# Reading a minibinder interface on a bacterial DUF2249 protein

The surface this binder covers on its target, a bacterial DUF2249 domain-containing protein, consists of a loop and neighboring helices, with hydrophobic side chains lying close to a cluster of glutamates. The 91-residue minibinder lays helix 1 across it, with helix 4 alongside.

Target: MKNDARAGKESPIACDMGAIAPGLRGRHVATGGEVFRAVSEIRELPDGYLFRLPAEPDTLLKTAEFISLERLCCPFLGFTLAAEPEGGPVWLRLTGREGVKEFIREEVGGLLGVAIDWEVAR

Starting binder: NGKIKLSKLSLWDRGRIERAYYYVVYILEKIEERGVQPADRELKEVAEYLKKFLERILRGEEVDLREAKEKAELADEFKNLFRTLEKIARQ

All structures and binding outcomes here come from computation, not from experiments. Each round edits the best design so far, which I call the parent.

## Helix 1 and the supporting helices

Round 1 puts W12R/E32A in the binder, and predicted binding stays about as it is. The binder's Trp12 rests against the target's Glu102, Phe103 and Glu106 and hydrogen-bonds to Glu107. Arg12 keeps Phe103, touches Ala14, hydrogen-bonds to the Ile13 backbone and forms a salt bridge with Glu106. Meanwhile, the binder's Lys87 loses Glu106 and its Tyr22 loses Met17, so gains and losses may cancel. Position 32 makes no lasting target contact. The parent stays.

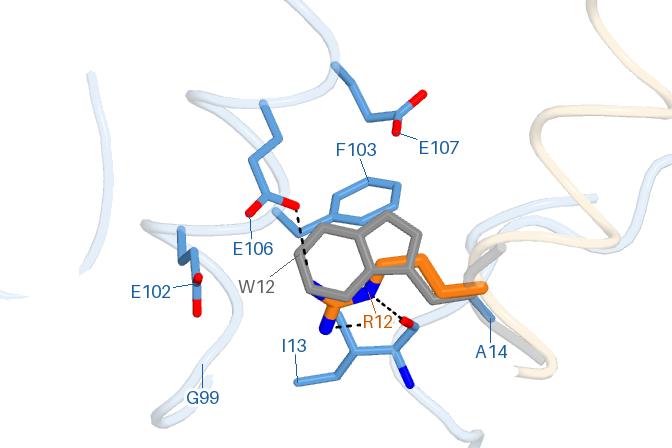
W12R near the target's Ile13, Phe103 and Glu106, with the old side chain gray, the new one orange and target residues blue. Here and below, any dashes link polar atoms that lie close in one sampled model; the discussion ignores those that don't recur across predictions.

If I had to sum up the prediction for round 2, Y49Q/K79G, in a word, it'd be worse. Neither binder position holds onto the target before or after, so contacts don't explain it. Glycine might loosen helix 4, but that is a guess.

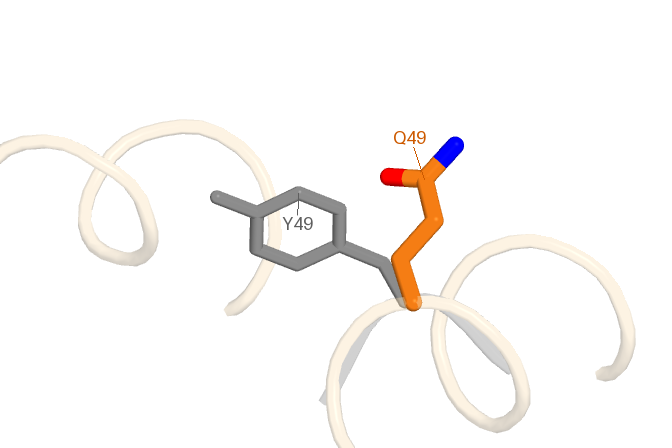
Y49Q, with no target residue near enough to draw.

Round 3, Y23F/N80G, is likely detrimental to binding relative to the parent. The binder's Tyr23 sits against the target's Val29, and its Asn80 against Gly113. Phe23 only grazes Val29, Arg37 and Leu111, while Gly80 just brushes Gly110. The binder shifts, gaining contacts such as a salt bridge from its Glu18 to Arg25, but its Leu11 leaves Pro12 and its Trp12 leaves Glu102 and Phe103. Either edit could be responsible.

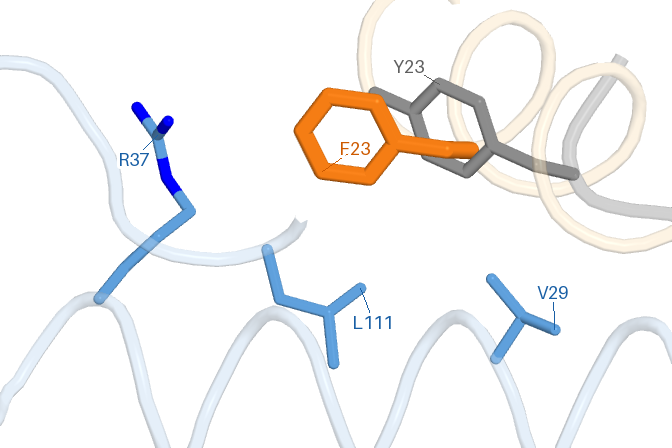
Y23F beside the target's Val29, Arg37 and Leu111.

Predicted affinity after round 4, W12M/E18F: sharply reduced. No reliable bound arrangement emerges. Methionine lacks the ring and hydrogen-bond donor that the binder's Trp12 presents to the target. Replacing the binder's Glu18 removes a possible repulsion with the target's Asp16, but puts a bulky ring beside Met17. I can't separate these effects.

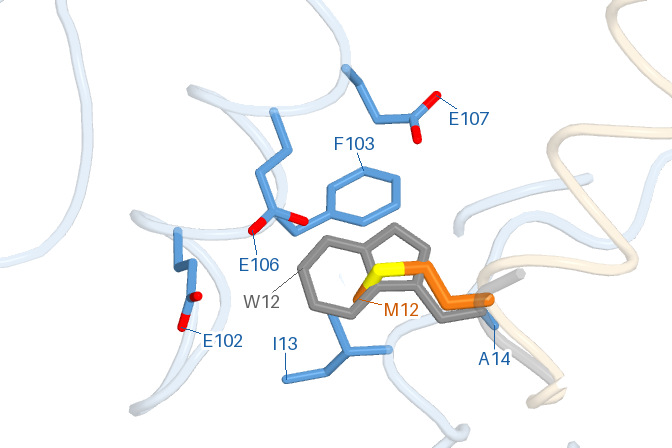
W12M near the target's Glu102, Phe103, Glu106 and Glu107.

Round 5 brings Y22Q/Y26W, which weakens modelled binding. The binder's Gln22 still lies against the target's Met17 and Arg25, but loses the hydrogen bond Tyr22 makes to Arg25. Trp26 covers the same target residues as Tyr26: Gly26, Arg27 and Ala30. The missing bond is a plausible cause, though the larger ring may also fit less well. The starting design remains the parent.

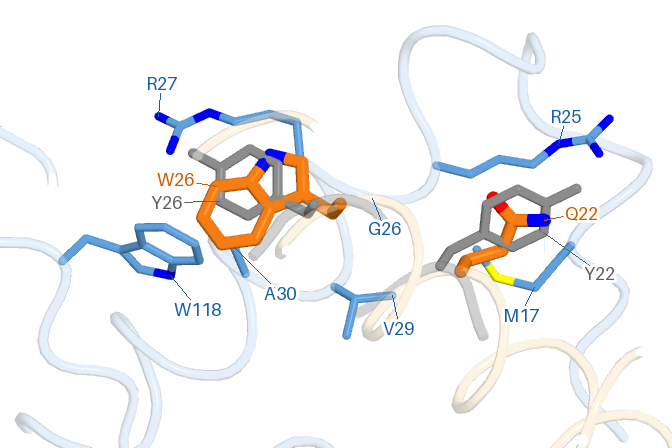
Y22Q and Y26W facing the target's Met17, Arg25, Gly26, Arg27 and Ala30.

## The stretch facing Cys15, Met17 and Glu107

For round 6, W12R/D13N/R19K, the one-word prediction is better. The binder's Arg19 lies against the target's Cys15, Met17 and Leu111 and pairs with Glu70. Lys19 keeps that packing, adds Val29 and pairs with Glu107 instead. Lysine seems well suited here, offering a hydrocarbon stalk for the greasy residues and a charged tip for the acid.

Arg12 again takes over from tryptophan with bonds to the target's Ile13 backbone and Glu106, while position 13 has no steady contact. Elsewhere, the binder's Leu11, Arg16 and Tyr23 gain packing against Ala14, Glu107 and Ala30 respectively, and its Lys87 loses Glu106. Since W12R appears in the neutral round 1, I suspect R19K, but it is never tested alone. All three edits carry forward.

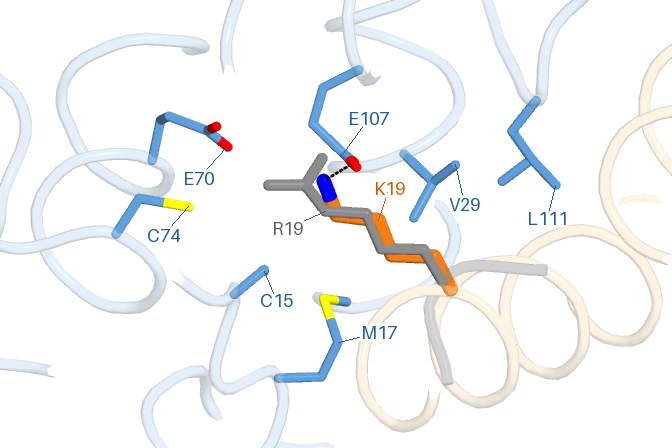
R19K among the target's Cys15, Met17, Val29, Glu70, Glu107 and Leu111.

Against this new parent, round 7's R16Y/K19M is expected to be highly detrimental. The binder's Arg16 forms salt bridges with the target's Glu106 and Glu107, whereas Tyr16 only leans on Leu111. Met19 retains most of lysine's packing but loses Val29 and the Glu107 bridge. The binder's Tyr23 also loses Ala30, its Leu81 loses Leu111, and its Thr84 loses a hydrogen bond to the Leu111 backbone. Hydrophobic contact apparently can't replace these charges.

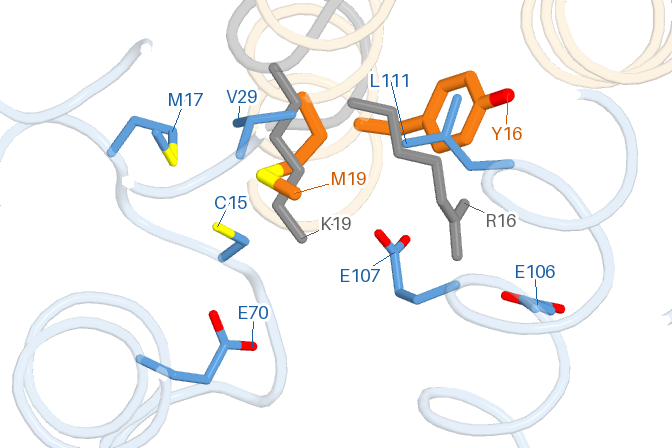
R16Y and K19M near the target's Met17, Glu106, Glu107 and Leu111.

Computed affinity after round 8, K19G/N80S: greatly reduced. With no side chain, the binder's Gly19 gives up both packing and salt bridge, and hardly reaches the target's Val29. Ser80 still touches Gly113, although the binder's Leu81 and Thr84 again let go of Leu111. The emptied space at position 19 looks like the main problem, and glycine may destabilize the helix too.

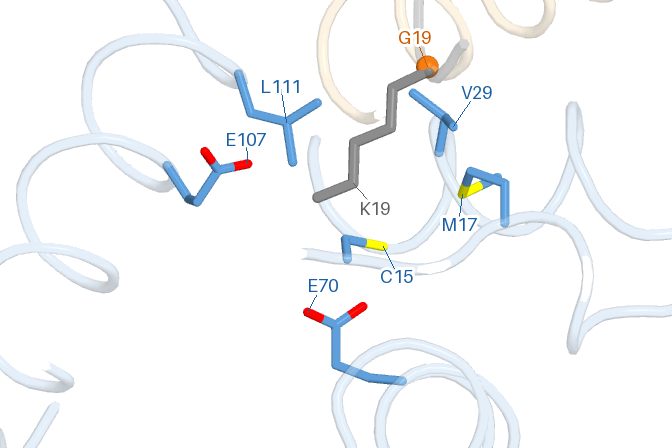
K19G opposite the target's Cys15, Met17, Val29, Glu107 and Leu111.

Round 9 places E18I/K19D in the binder and greatly weakens predicted binding. The model finds no convincing placement, so there are no new contacts to read. Isoleucine replaces the binder's Glu18 beside the target's Met17, and aspartate puts a short, negative side chain where lysine pairs with Glu107. Repulsion is a reasonable suspicion.

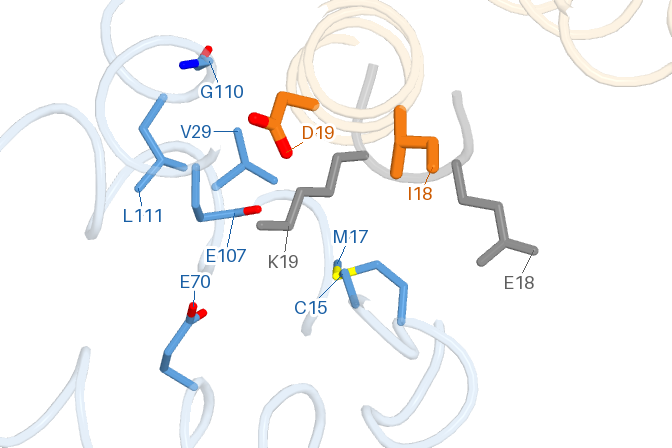
E18I and K19D near the target's Cys15, Met17, Glu70 and Glu107.

I'd sum up round 10, R16L/K19V/Y22L, as much worse in the prediction. Again the binder has no trustworthy position on the target. These aliphatic side chains can't reproduce the parent's salt bridges to the target's Glu106 and Glu107 or its hydrogen bond to Arg25. The result fits a need for polar anchors without showing which matters most.

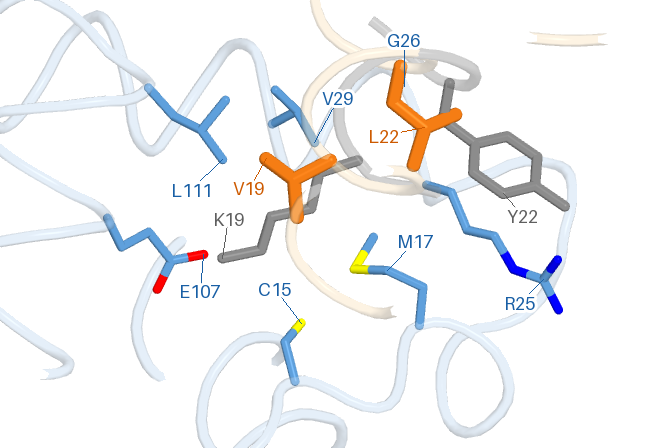
K19V and Y22L near the target's Met17, Arg25, Val29 and Glu107.

Round 11, E18G/K19D, is likely very harmful to binding relative to the parent. It too yields no dependable complex. Glycine removes the binder side chain that touches the target's Met17, and aspartate again reverses the charge facing Glu107. Getting the same outcome with two very different residues at position 18 points toward the shared K19D, though it doesn't clear either partner edit.

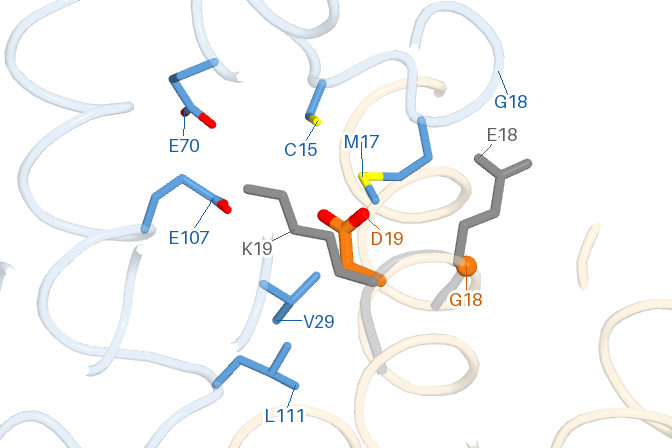
E18G and K19D laid onto the parent's pose, near the target's Met17, Glu70 and Glu107.

## Along the contact face and behind it

Predicted affinity after round 12, L6W/V25E: improved. Binder position 6 lies in a loop and position 25 in helix 1, and neither has a steady target contact before or after. The contacts offer no explanation, though an effect on the binder's own fold is possible. Both edits join the parent.

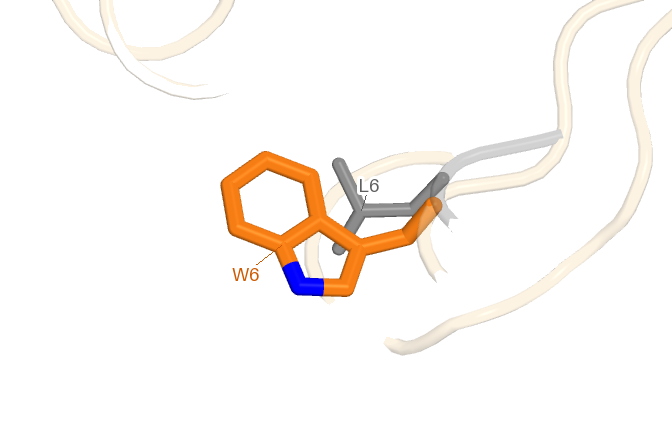
L6W, with no target residue within drawing range.

Round 13 introduces Y22R/L81V, which strongly weakens modelled binding. The binder's Arg22 still touches the target's Arg25, but loses the hydrogen bond and the Met17 contact, and sets two positive charges side by side. On helix 4, the shorter Val81 scarcely reaches the target's Leu111, although the binder's Asn80 now touches it. Repulsion and looser packing could both contribute.

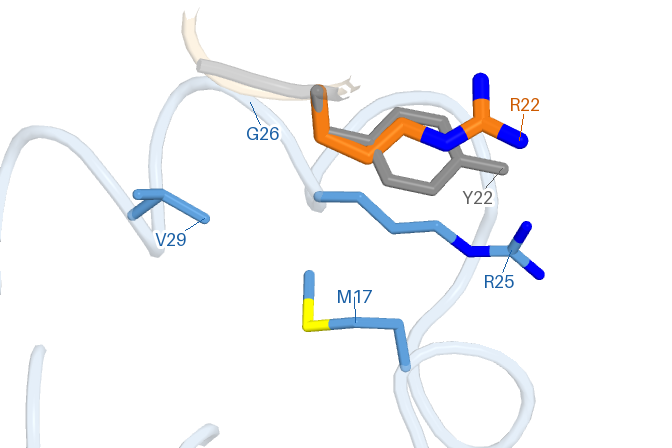
Y22R beside the target's Met17, Arg25, Gly26 and Val29.

My summary of the prediction for round 14, G15M/Y26H, is much worse. The binder's Gly15 only skims the target's Cys15 and Met17, while Met15 presses against Cys15, and the binder's Glu18 loses Met17. His26 keeps the target's Gly26 and Arg27 but no longer reaches Ala30. Methionine may crowd a close approach, and histidine may cover too little surface.

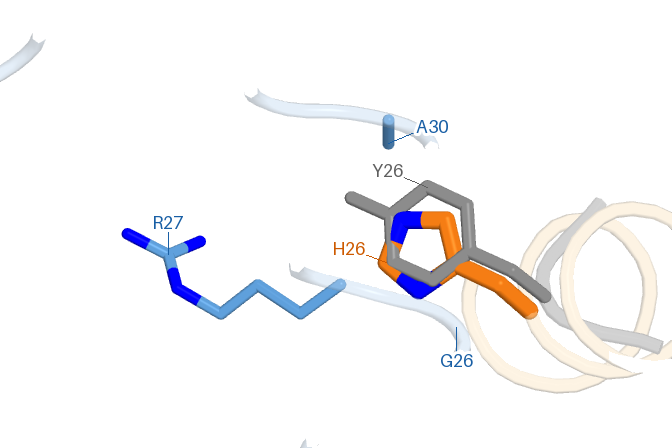
Y26H over the target's Gly26, Arg27 and Ala30.

Round 15, R12I/K19R, is expected to be very detrimental compared with the parent. The binder's Ile12 touches the target's Ala14 and Phe103, but can't make arginine's bonds to the Ile13 backbone or Glu106. Arg19 keeps lysine's packing partners, yet turns from Glu107 back to Glu70. This suggests that polar bonds at position 12, the choice of acid at 19, or both, matter.

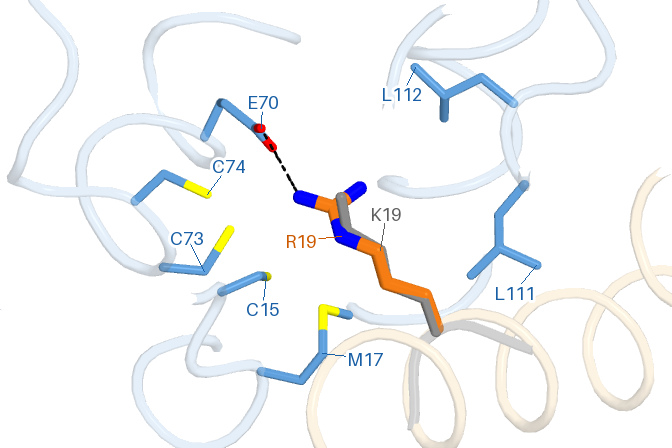
K19R near the target's Cys15, Met17, Glu70 and Leu111.

Computed affinity after round 16, I17V/L54Y: improved. Neither position, on binder helices 1 and 2, holds a target contact before or after. However, the binder's Asn80 gains hydrogen bonds to the backbone of the target's Leu111 and Leu112, while its Lys19 loses Leu111. Repacking within the binder may seat helix 4 differently. Both edits are kept.

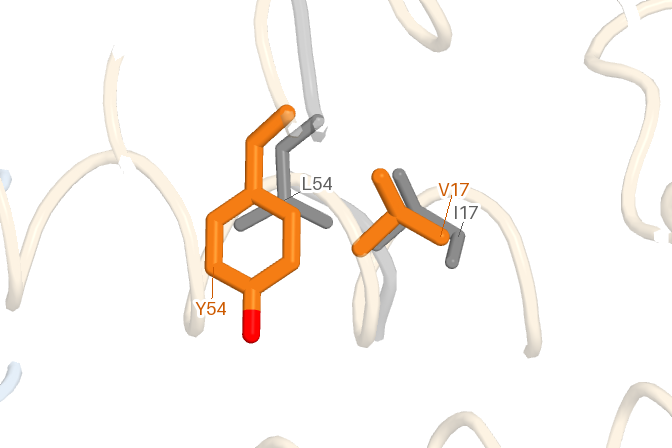
I17V and L54Y, with no target residue close enough to show.

## The whole interface

The round 16 design is the best overall, carrying L6W/W12R/D13N/I17V/R19K/V25E/L54Y. Its predicted binding is far better than the start's, and its interface is modelled with confidence.

Final binder: NGKIKWSKLSLRNRGRVEKAYYYVEYILEKIEERGVQPADRELKEVAEYLKKFYERILRGEEVDLREAKEKAELADEFKNLFRTLEKIARQ

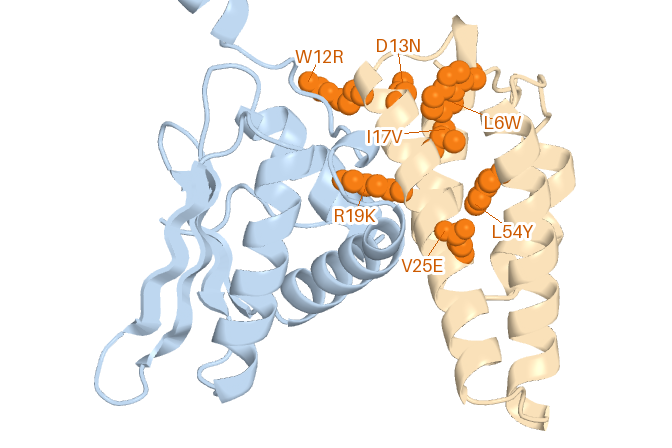
The final complex, with the target pale blue, the binder pale orange and side chains that differ from the start as orange spheres.

Since every round combines edits, preferences at single positions are inferences. For the target's Glu106 and Glu107, the predictions favor long, positive binder side chains: Arg12, which also bonds to the Ile13 backbone, Arg16, and Lys19, which also lies against Cys15, Met17 and Val29. Tryptophan looks workable at position 12 too.

Further along helix 1, they favor tyrosines: Tyr22 for the target's Met17 and Arg25, Tyr23 for Val29 and Ala30, and Tyr26 for Gly26, Arg27 and Ala30. The binder's Leu11 covers Pro12, its Glu18 touches Met17, and its Asn80 supplies hydrogen bonds to the Leu111 and Leu112 backbone. Keeping binder position 15 small and leucine at 81 looks prudent, and positions away from the target are worth exploring.

The predictions argue against an acid or glycine at binder position 19, purely hydrophobic replacements at 12, 16 or 19, and a positive charge at 22 facing the target's Arg25.